The target is a DUF1870 domain-containing protein from Gilliamella, possibly a single domain of it.

Target sequence: MTNIELKALRRLFFLDVADAATYIGKCSKRAWQYWESGSRKISDDVINIMNKLKEERTELLLLLQTDNLFSNLVYSRLIDSVKAELYSKGFIDKIIY

Starting minibinder sequence: DDDDDDSEGGAYVRRVVRRLKTAMENGLITVDEAVDYARRLRRRNARIVRAHFKRKGSEDAELAAAVFLLMLKRQAAKIIRLVRALA

Folding the sequences together gives this model.
Amino acid sequence: MTNIELKALRRLFFLDVADAATYIGKCSKRAWQYWESGSRKISDDVINIMNKLKEERTELLLLLQTDNLFSNLVYSRLIDSVKAELYSKGFIDKIIY
Amino acid sequence: DDDDDDSEGGAYVRRVVRRLKTAMENGLITVDEAVDYARRLRRRNARIVRAHFKRKGSEDAELAAAVFLLMLKRQAAKIIRLVRALA
């Protein structure tokens, strides 16, 4: 694992350096920065954890991609808007919610 | 370096914000409804993360759950900040 790849994975997890150092590296922020700069060889333990987290994220993405919350929100509002317009123009006799 | 300019994690945030922006611009939802959606999305995804790693039950699973719950928190916070900046 390269220093560039380590930085890319940390950003992929939406972690700042302090959190990556705390939760993953169990080290200081400065020690993690040395790994990302290429000034220090990345710990084998960190490489293994990061690769495992990468695999776990891939599994989670499959579970998280099924999202109908946005469609349900937008569709309901669109239907209500159409009903209100039809009512105001005399095409229907009442608005049904 | 904590900005999410070109990262794949930032792409998710930008995609969600774009959908909410389009819906707000078309008058389908308010800013408050967009914020509520972001919070509900985080809660839904957090339940999935917790259930997935609870089944595994190892120390590695506990670490992974903590990391990904923090990720979801930060993604939702960024979505909310960007959505409010559009209003």

All structures and binding effects described here were predicted by computation, and none was measured.

## Variant 1: positions 60 and 75

The starting binder received two replacements, D to E at position 60 and Q to L at position 75. D60 had grazed target K52, and Q75 had rested against target F14. The variant was a far poorer predicted binder and was discarded. It had no reliable bound structure, leaving the cause unresolved.

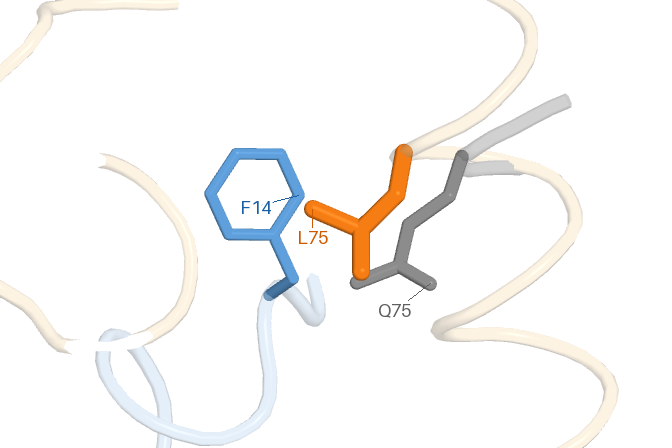
Q to L at binder position 75 beside target F14, with the old side chain gray, the new one orange and target residues blue. Throughout, dashed lines are the polar contacts of just the one model drawn; a bond that most other predictions lack is treated as absent in the text.

## Variant 2: position 74

The replacement was R to N at position 74, where the arginine had touched target F14 and formed salt bridges with target D16 and D19. It was predicted to strengthen binding, and this variant became the working design. N74 gave up the salt bridges but stayed against F14 and hydrogen-bonded to its backbone. A short amide may suit this spot better than a long, flexible side chain whose charge pairs compete with water.

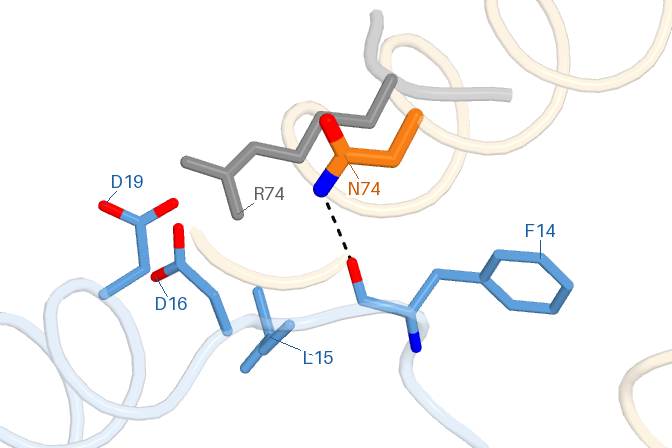
R to N at binder position 74, with target F14, L15, D16 and D19.

## Variant 3: positions 4, 68 and 70

This variant combined D to E at position 4, F to E at position 68 and L to A at position 70. D4 had paired with target R11, F68 had sat among target F13, L53, E56, R57 and L60, and L70 had met target L15, D19 and Y23. The predicted effect was strongly negative, and the working design stood. No credible complex emerged. Losing two large hydrophobic side chains was a plausible cause, though the replacements could not be separated.

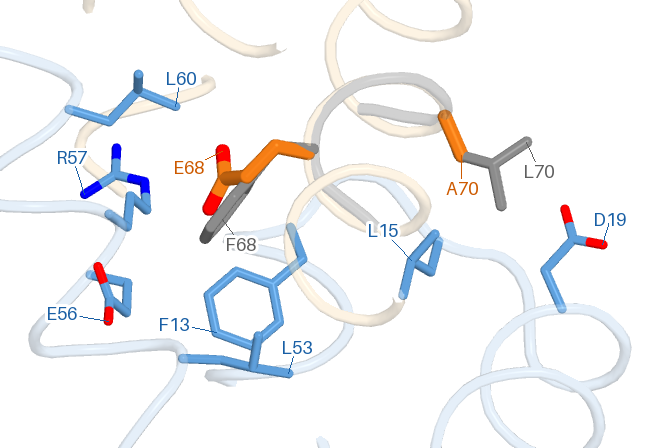
F to E at binder position 68 and L to A at 70, overlaid on the earlier pose, near target F13, L15, L53 and L60.

## Variant 4: positions 44, 45 and 71

The replacements were R to T at position 44, N to K at position 45 and M to I at position 71. R44 had hydrogen-bonded to the backbone of target L64 and touched target D67 and L69. N45 had contacted the same L64, and M71 had met target F13 and F14. The variant underperformed badly in silico and was dropped. The binder shifted: T44 made no lasting contact, K45 kept L64, and I71 exchanged F14 for target L15. Binder R19 and L20 also left target F70, so the loss may have had several sources.

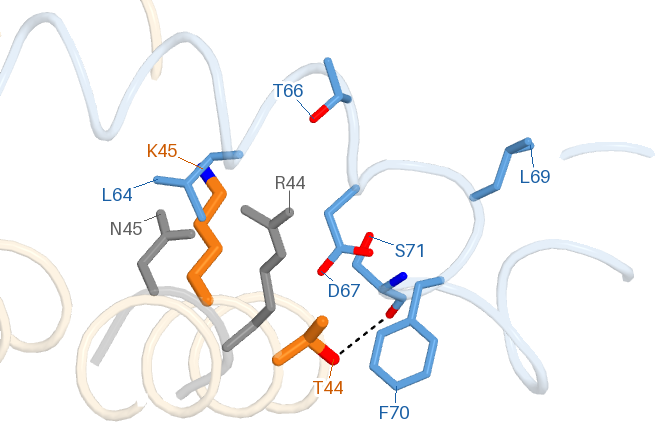
R to T at binder position 44 and N to K at 45, near target L64, D67 and L69.

## Variant 5: positions 5, 53 and 68

Here D to S at position 5 accompanied F to M at position 53 and F to Q at position 68. D5 had brushed target R11 and F14, F53 had leaned on target E56, and F68 had occupied the pocket around target F13, L53 and L60. By the model, the variant was much less likely to bind, and it was set aside. Its placement was uncertain. A polar amide may have suited that largely hydrophobic pocket poorly, although the other replacements could have contributed.

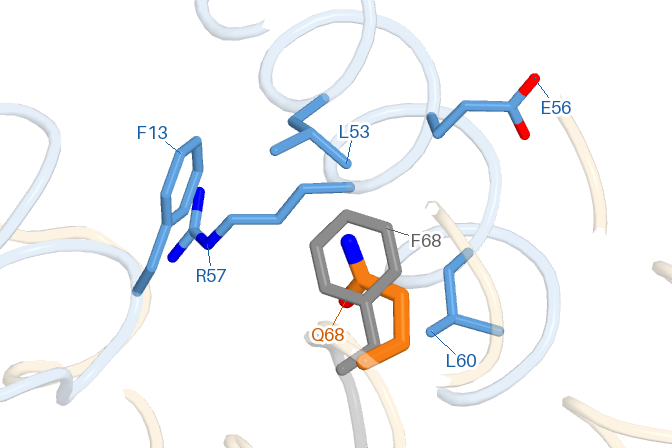
F to Q at binder position 68, with target F13, L53, E56, R57 and L60.

## Variant 6: positions 9 and 37

This variant paired G to A at position 9 with Y to I at position 37. G9 had only skimmed target L12, F14 and R57, while Y37 had lain against target L69, F70 and L73. It outperformed the working design in silico and took its place. A9 packed against L12, I37 met target V74 and R77, and binder L41 took over F70 and L73. Alanine may have steadied the first helix, and isoleucine may have made room for L41, but neither was tested alone.

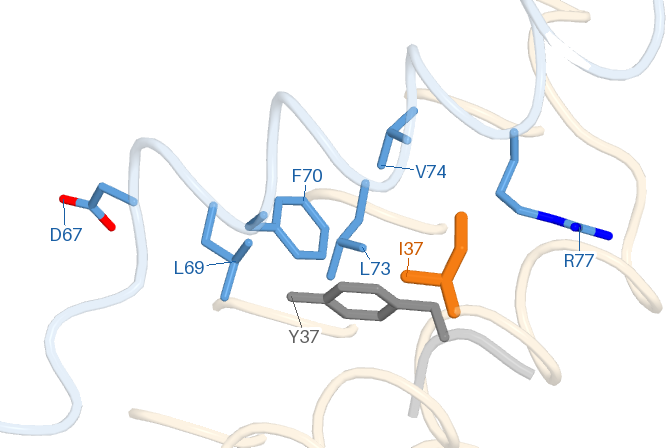
Y to I at binder position 37, near target L69, F70, L73, V74 and R77.

## Variant 7: position 68

The sole replacement was F to E at position 68, whose ring had contacted target F13, L53, E56, R57 and L60. It was predicted to weaken binding severely and was not kept. No dependable pose was found. This replacement alone was thus enough for a large loss, probably because it removed aromatic packing and put a negative charge among hydrophobic residues and beside E56.

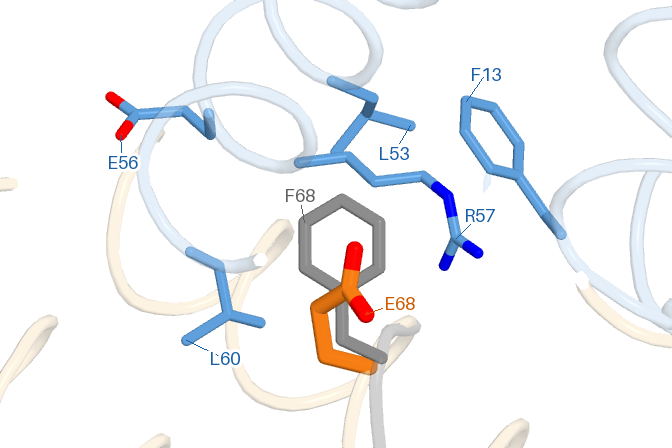
F to E at binder position 68, with target F13, L53, E56, R57 and L60.

## Variant 8: position 20

The replacement L to F at position 20 altered a side chain that had rested on target F70. Predicted binding was essentially unchanged, so the working design kept its leucine. F20 touched the same residue, suggesting that either hydrophobic side chain served and the ring added little.

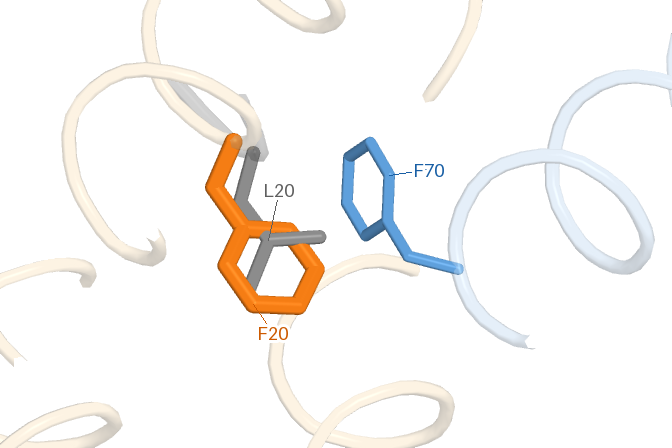
L to F at binder position 20, beside target F70.

## Variant 9: positions 45 and 67

Two replacements were made, N to H at position 45 and V to N at position 67. N45 had touched target L64, and V67 had nestled against target I24 and L53. The result was a much poorer predicted binder, which was not carried forward. No trustworthy complex was obtained. Placing an amide against two aliphatic residues was a likely cost, though the histidine's share remained unknown.

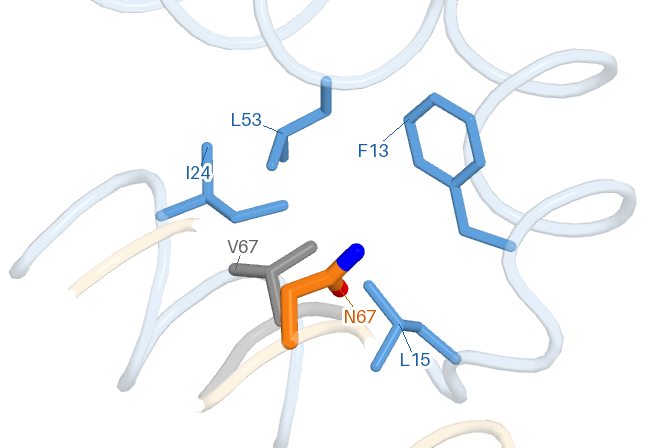
V to N at binder position 67, with target F13, L15, I24 and L53.

## Variant 10: positions 37, 49 and 78

The variant carried I to F at position 37, V to M at position 49 and K to S at position 78. I37 had contacted target V74 and R77, V49 target L60, and K78 target F14. The predicted effect was negative, and the working design was retained. M49 kept L60, while S78 scarcely reached F14. F37 returned to target L69, F70 and L73, as the original tyrosine had, and binder L41 lost the latter two. A ring here may crowd out L41, although reduced cover of F14 could also have mattered.

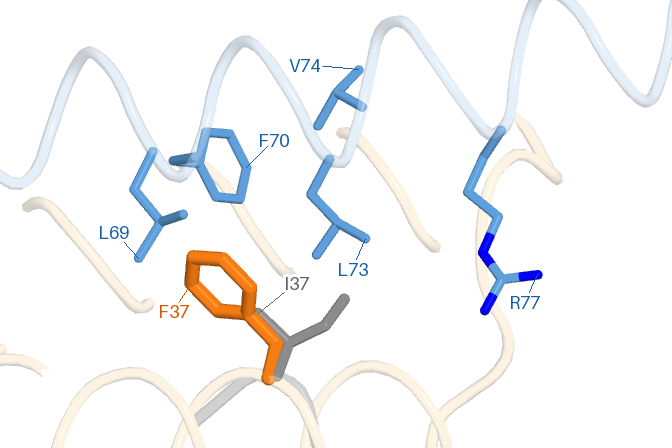
I to F at binder position 37, with target L69, F70, L73, V74 and R77.

## Variant 11: positions 19 and 67

R to N at position 19 was combined with V to I at position 67. R19 had lain on target F70, and V67 on target I24 and L53. The variant performed about equally in silico and was not adopted. In a shifted pose, N19 met target Y75, and I67 added target L15 and Y23 to the valine's contacts. The site appeared to accept a larger aliphatic residue, with any gain perhaps offset by contacts lost at F70.

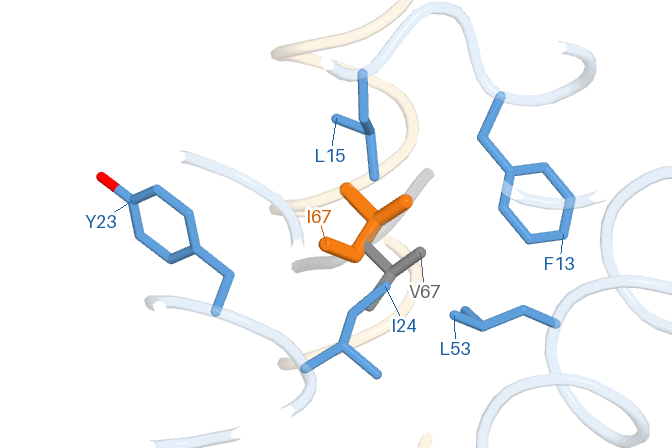
V to I at binder position 67, with target F13, L15, Y23, I24 and L53.

## Variant 12: positions 20, 36 and 67

The replacements were L to Y at position 20, D to Q at position 36 and V to R at position 67. L20 had touched target F70, D36 had formed a salt bridge with target R77, and V67 had met target I24 and L53. Binding was predicted to weaken, and the variant was dropped. The binder moved, with Y20 still on F70 and Q36 lacking a stable partner. R67 kept the valine's contacts and hydrogen-bonded to the backbone of target Y23. The lost salt bridge or a charge at a hydrophobic site may have outweighed that bond.

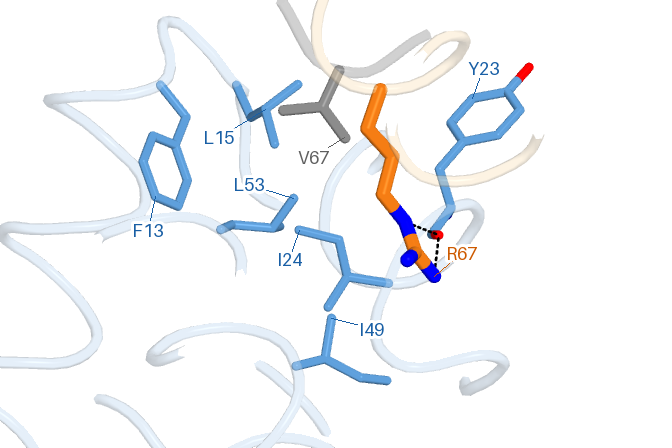
V to R at binder position 67, near target Y23, I24, I49 and L53.

## Variant 13: positions 36, 40 and 71

This variant joined D to K at position 36, R to I at position 40 and M to L at position 71. D36 had paired with target R77, R40 had touched target L73 close to R77's like charge, and M71 had contacted target F13 and F14. It was far less likely to bind, by the model, and was discarded. The pose changed: K36 reached target V82 and E85, I40 met target L78, and L71 kept both phenylalanines. These reasonable contacts did not explain the large loss.

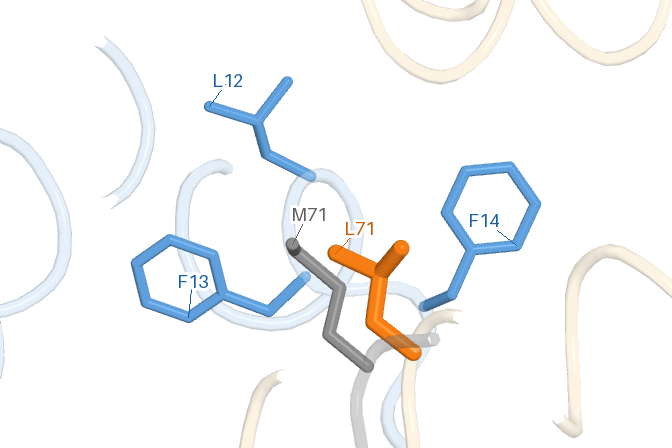
M to L at binder position 71, with target L12, F13 and F14.

## Variant 14: positions 28, 63 and 64

The replacements were L to V at position 28, L to Q at position 63 and A to L at position 64. L28 had contacted target L78, L63 had met target I49, and A64 had just reached target L53. The variant was a better predicted binder and became the working design. The backbone of V28 hydrogen-bonded to target K83. Q63 kept I49 and added hydrogen bonds to the backbone of target Y23 and I24, while L64 packed against target K52 and L53. Both polar anchoring and fuller packing may have helped, but no replacement was isolated.

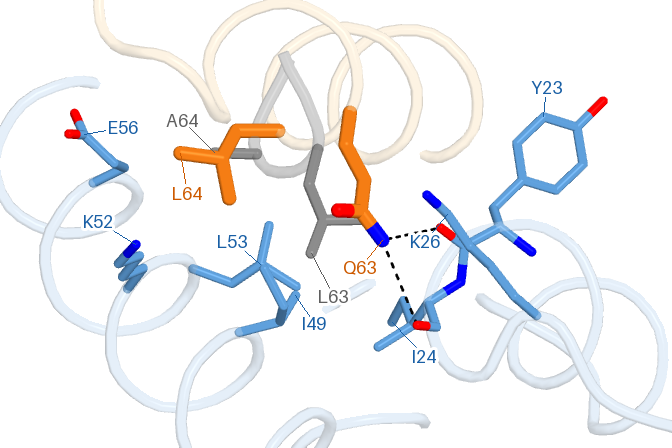
L to Q at binder position 63 and A to L at 64, near target Y23, I24, I49, K52 and L53.

## Variant 15: position 19

The replacement was R to K at position 19. The arginine had packed against target F70 and Y75 and hydrogen-bonded to target N72 and the F70 backbone. The predicted effect was neutral, and R19 stayed. K19 kept only the packing on F70, so the other contacts apparently contributed little.

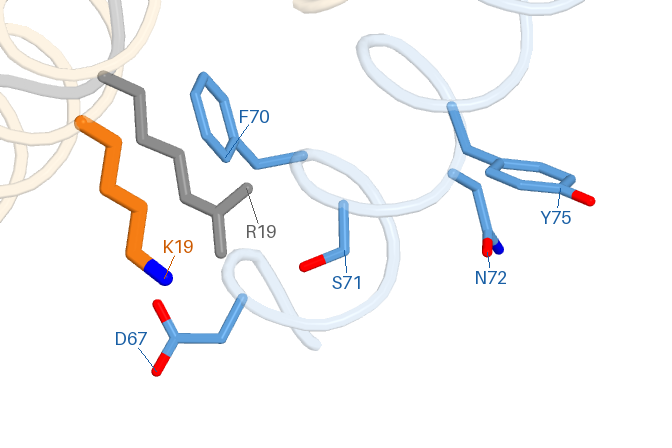
R to K at binder position 19, near target F70, N72 and Y75.

## Variant 16: positions 55, 63 and 68

R to I at position 55 came with Q to A at position 63 and F to W at position 68. R55 had grazed target L63, Q63 had touched target I49 and bonded to the backbone of target Y23 and I24, and F68 had filled the pocket at target F13, L53 and L60. The variant underperformed by a wide margin in silico and was set aside. It yielded no convincing pose. Tryptophan may have been too bulky, and alanine could not supply the glutamine's hydrogen bonds.

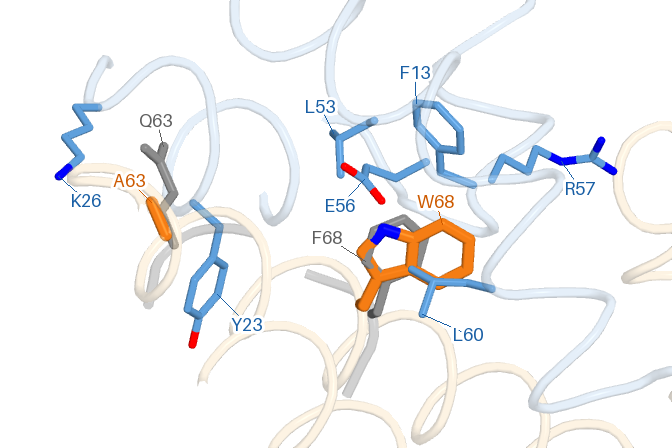
F to W at binder position 68 and Q to A at 63, near target F13, Y23, L53 and L60.

## Variant 17: positions 9 and 75

The variant combined A to V at position 9 with Q to L at position 75. A9 had touched target L12, and Q75 target F14. It was a far poorer predicted binder and was not kept. Both new side chains met F14, while binder V13 lost it, possibly through crowding. L75 had also appeared in variant 1, which made it suspect, but it was never tested alone.

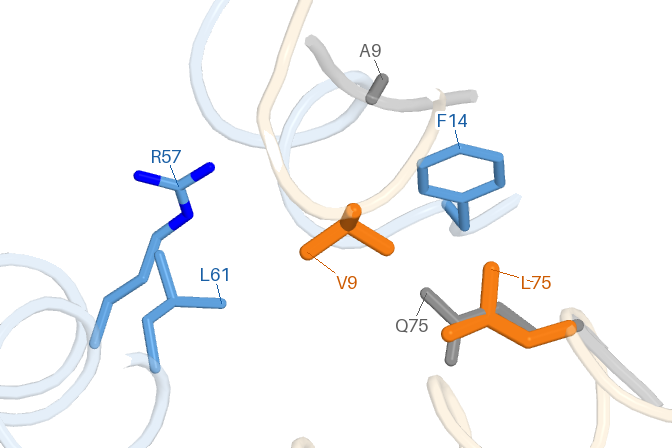
A to V at binder position 9 and Q to L at 75, with the old binder overlaid on the new pose, near target F14, R57 and L61.

## Variant 18: position 74

The replacement was N to E at position 74, where the asparagine had touched target F14 and hydrogen-bonded to its backbone. The predicted effect was strongly negative, and N74 was retained. E74 still touched F14 but lost the hydrogen bond. A carboxylate cannot donate such a bond and was probably also repelled by target D16 and D19.

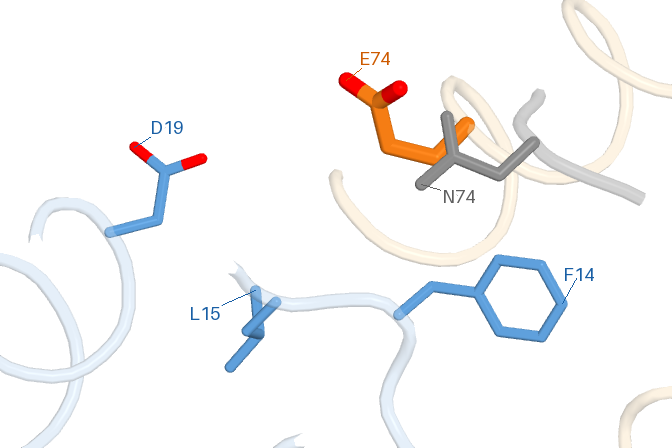
N to E at binder position 74, with target F14, L15 and D19.

## The final design and the target's preferences

The best design was variant 14, a far better predicted binder than the start, with a confidently modelled interface. It carried A9, V28, I37, Q63, L64 and N74.

Final sequence: DDDDDDSEAGAYVRRVVRRLKTAMENGVITVDEAVDIARRLRRRNARIVRAHFKRKGSEDAEQLAAVFLLMLKNQAAKIIRLVRALA

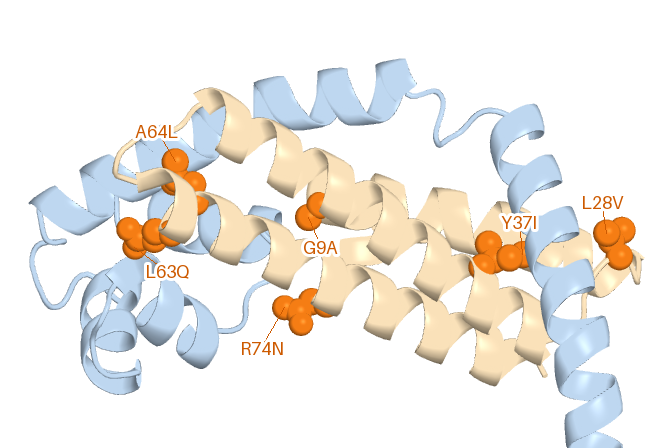
The final complex, with the target pale blue, the binder pale orange and side chains that differ from the start as orange spheres.

The predictions favored a hydrophobic core on the binder's third helix. Its clearest requirement was F68, set among target F13, L53 and L60, since every variant that replaced it fared far worse. Around it, they favored V or I at position 67 against target I24 and L53, with L64, L70 and M71 extending the nonpolar surface.

At the edges, the predictions favored neutral amides able to hydrogen-bond to the target backbone. The evidence was direct for N74 at target F14 and less certain for Q63 near target Y23 and I24. A small A9 and an aliphatic I37, which lay against target I79 and V82 in the final complex, were favored as a pair. Binder positions 19 and 20 tolerated conservative replacements.

The predictions argued most firmly against a negative charge at binder position 68 or 74. On evidence from combined replacements only, they also disfavored Q or W at 68, polar or charged residues at 67, a ring at 37 and leucine at 75.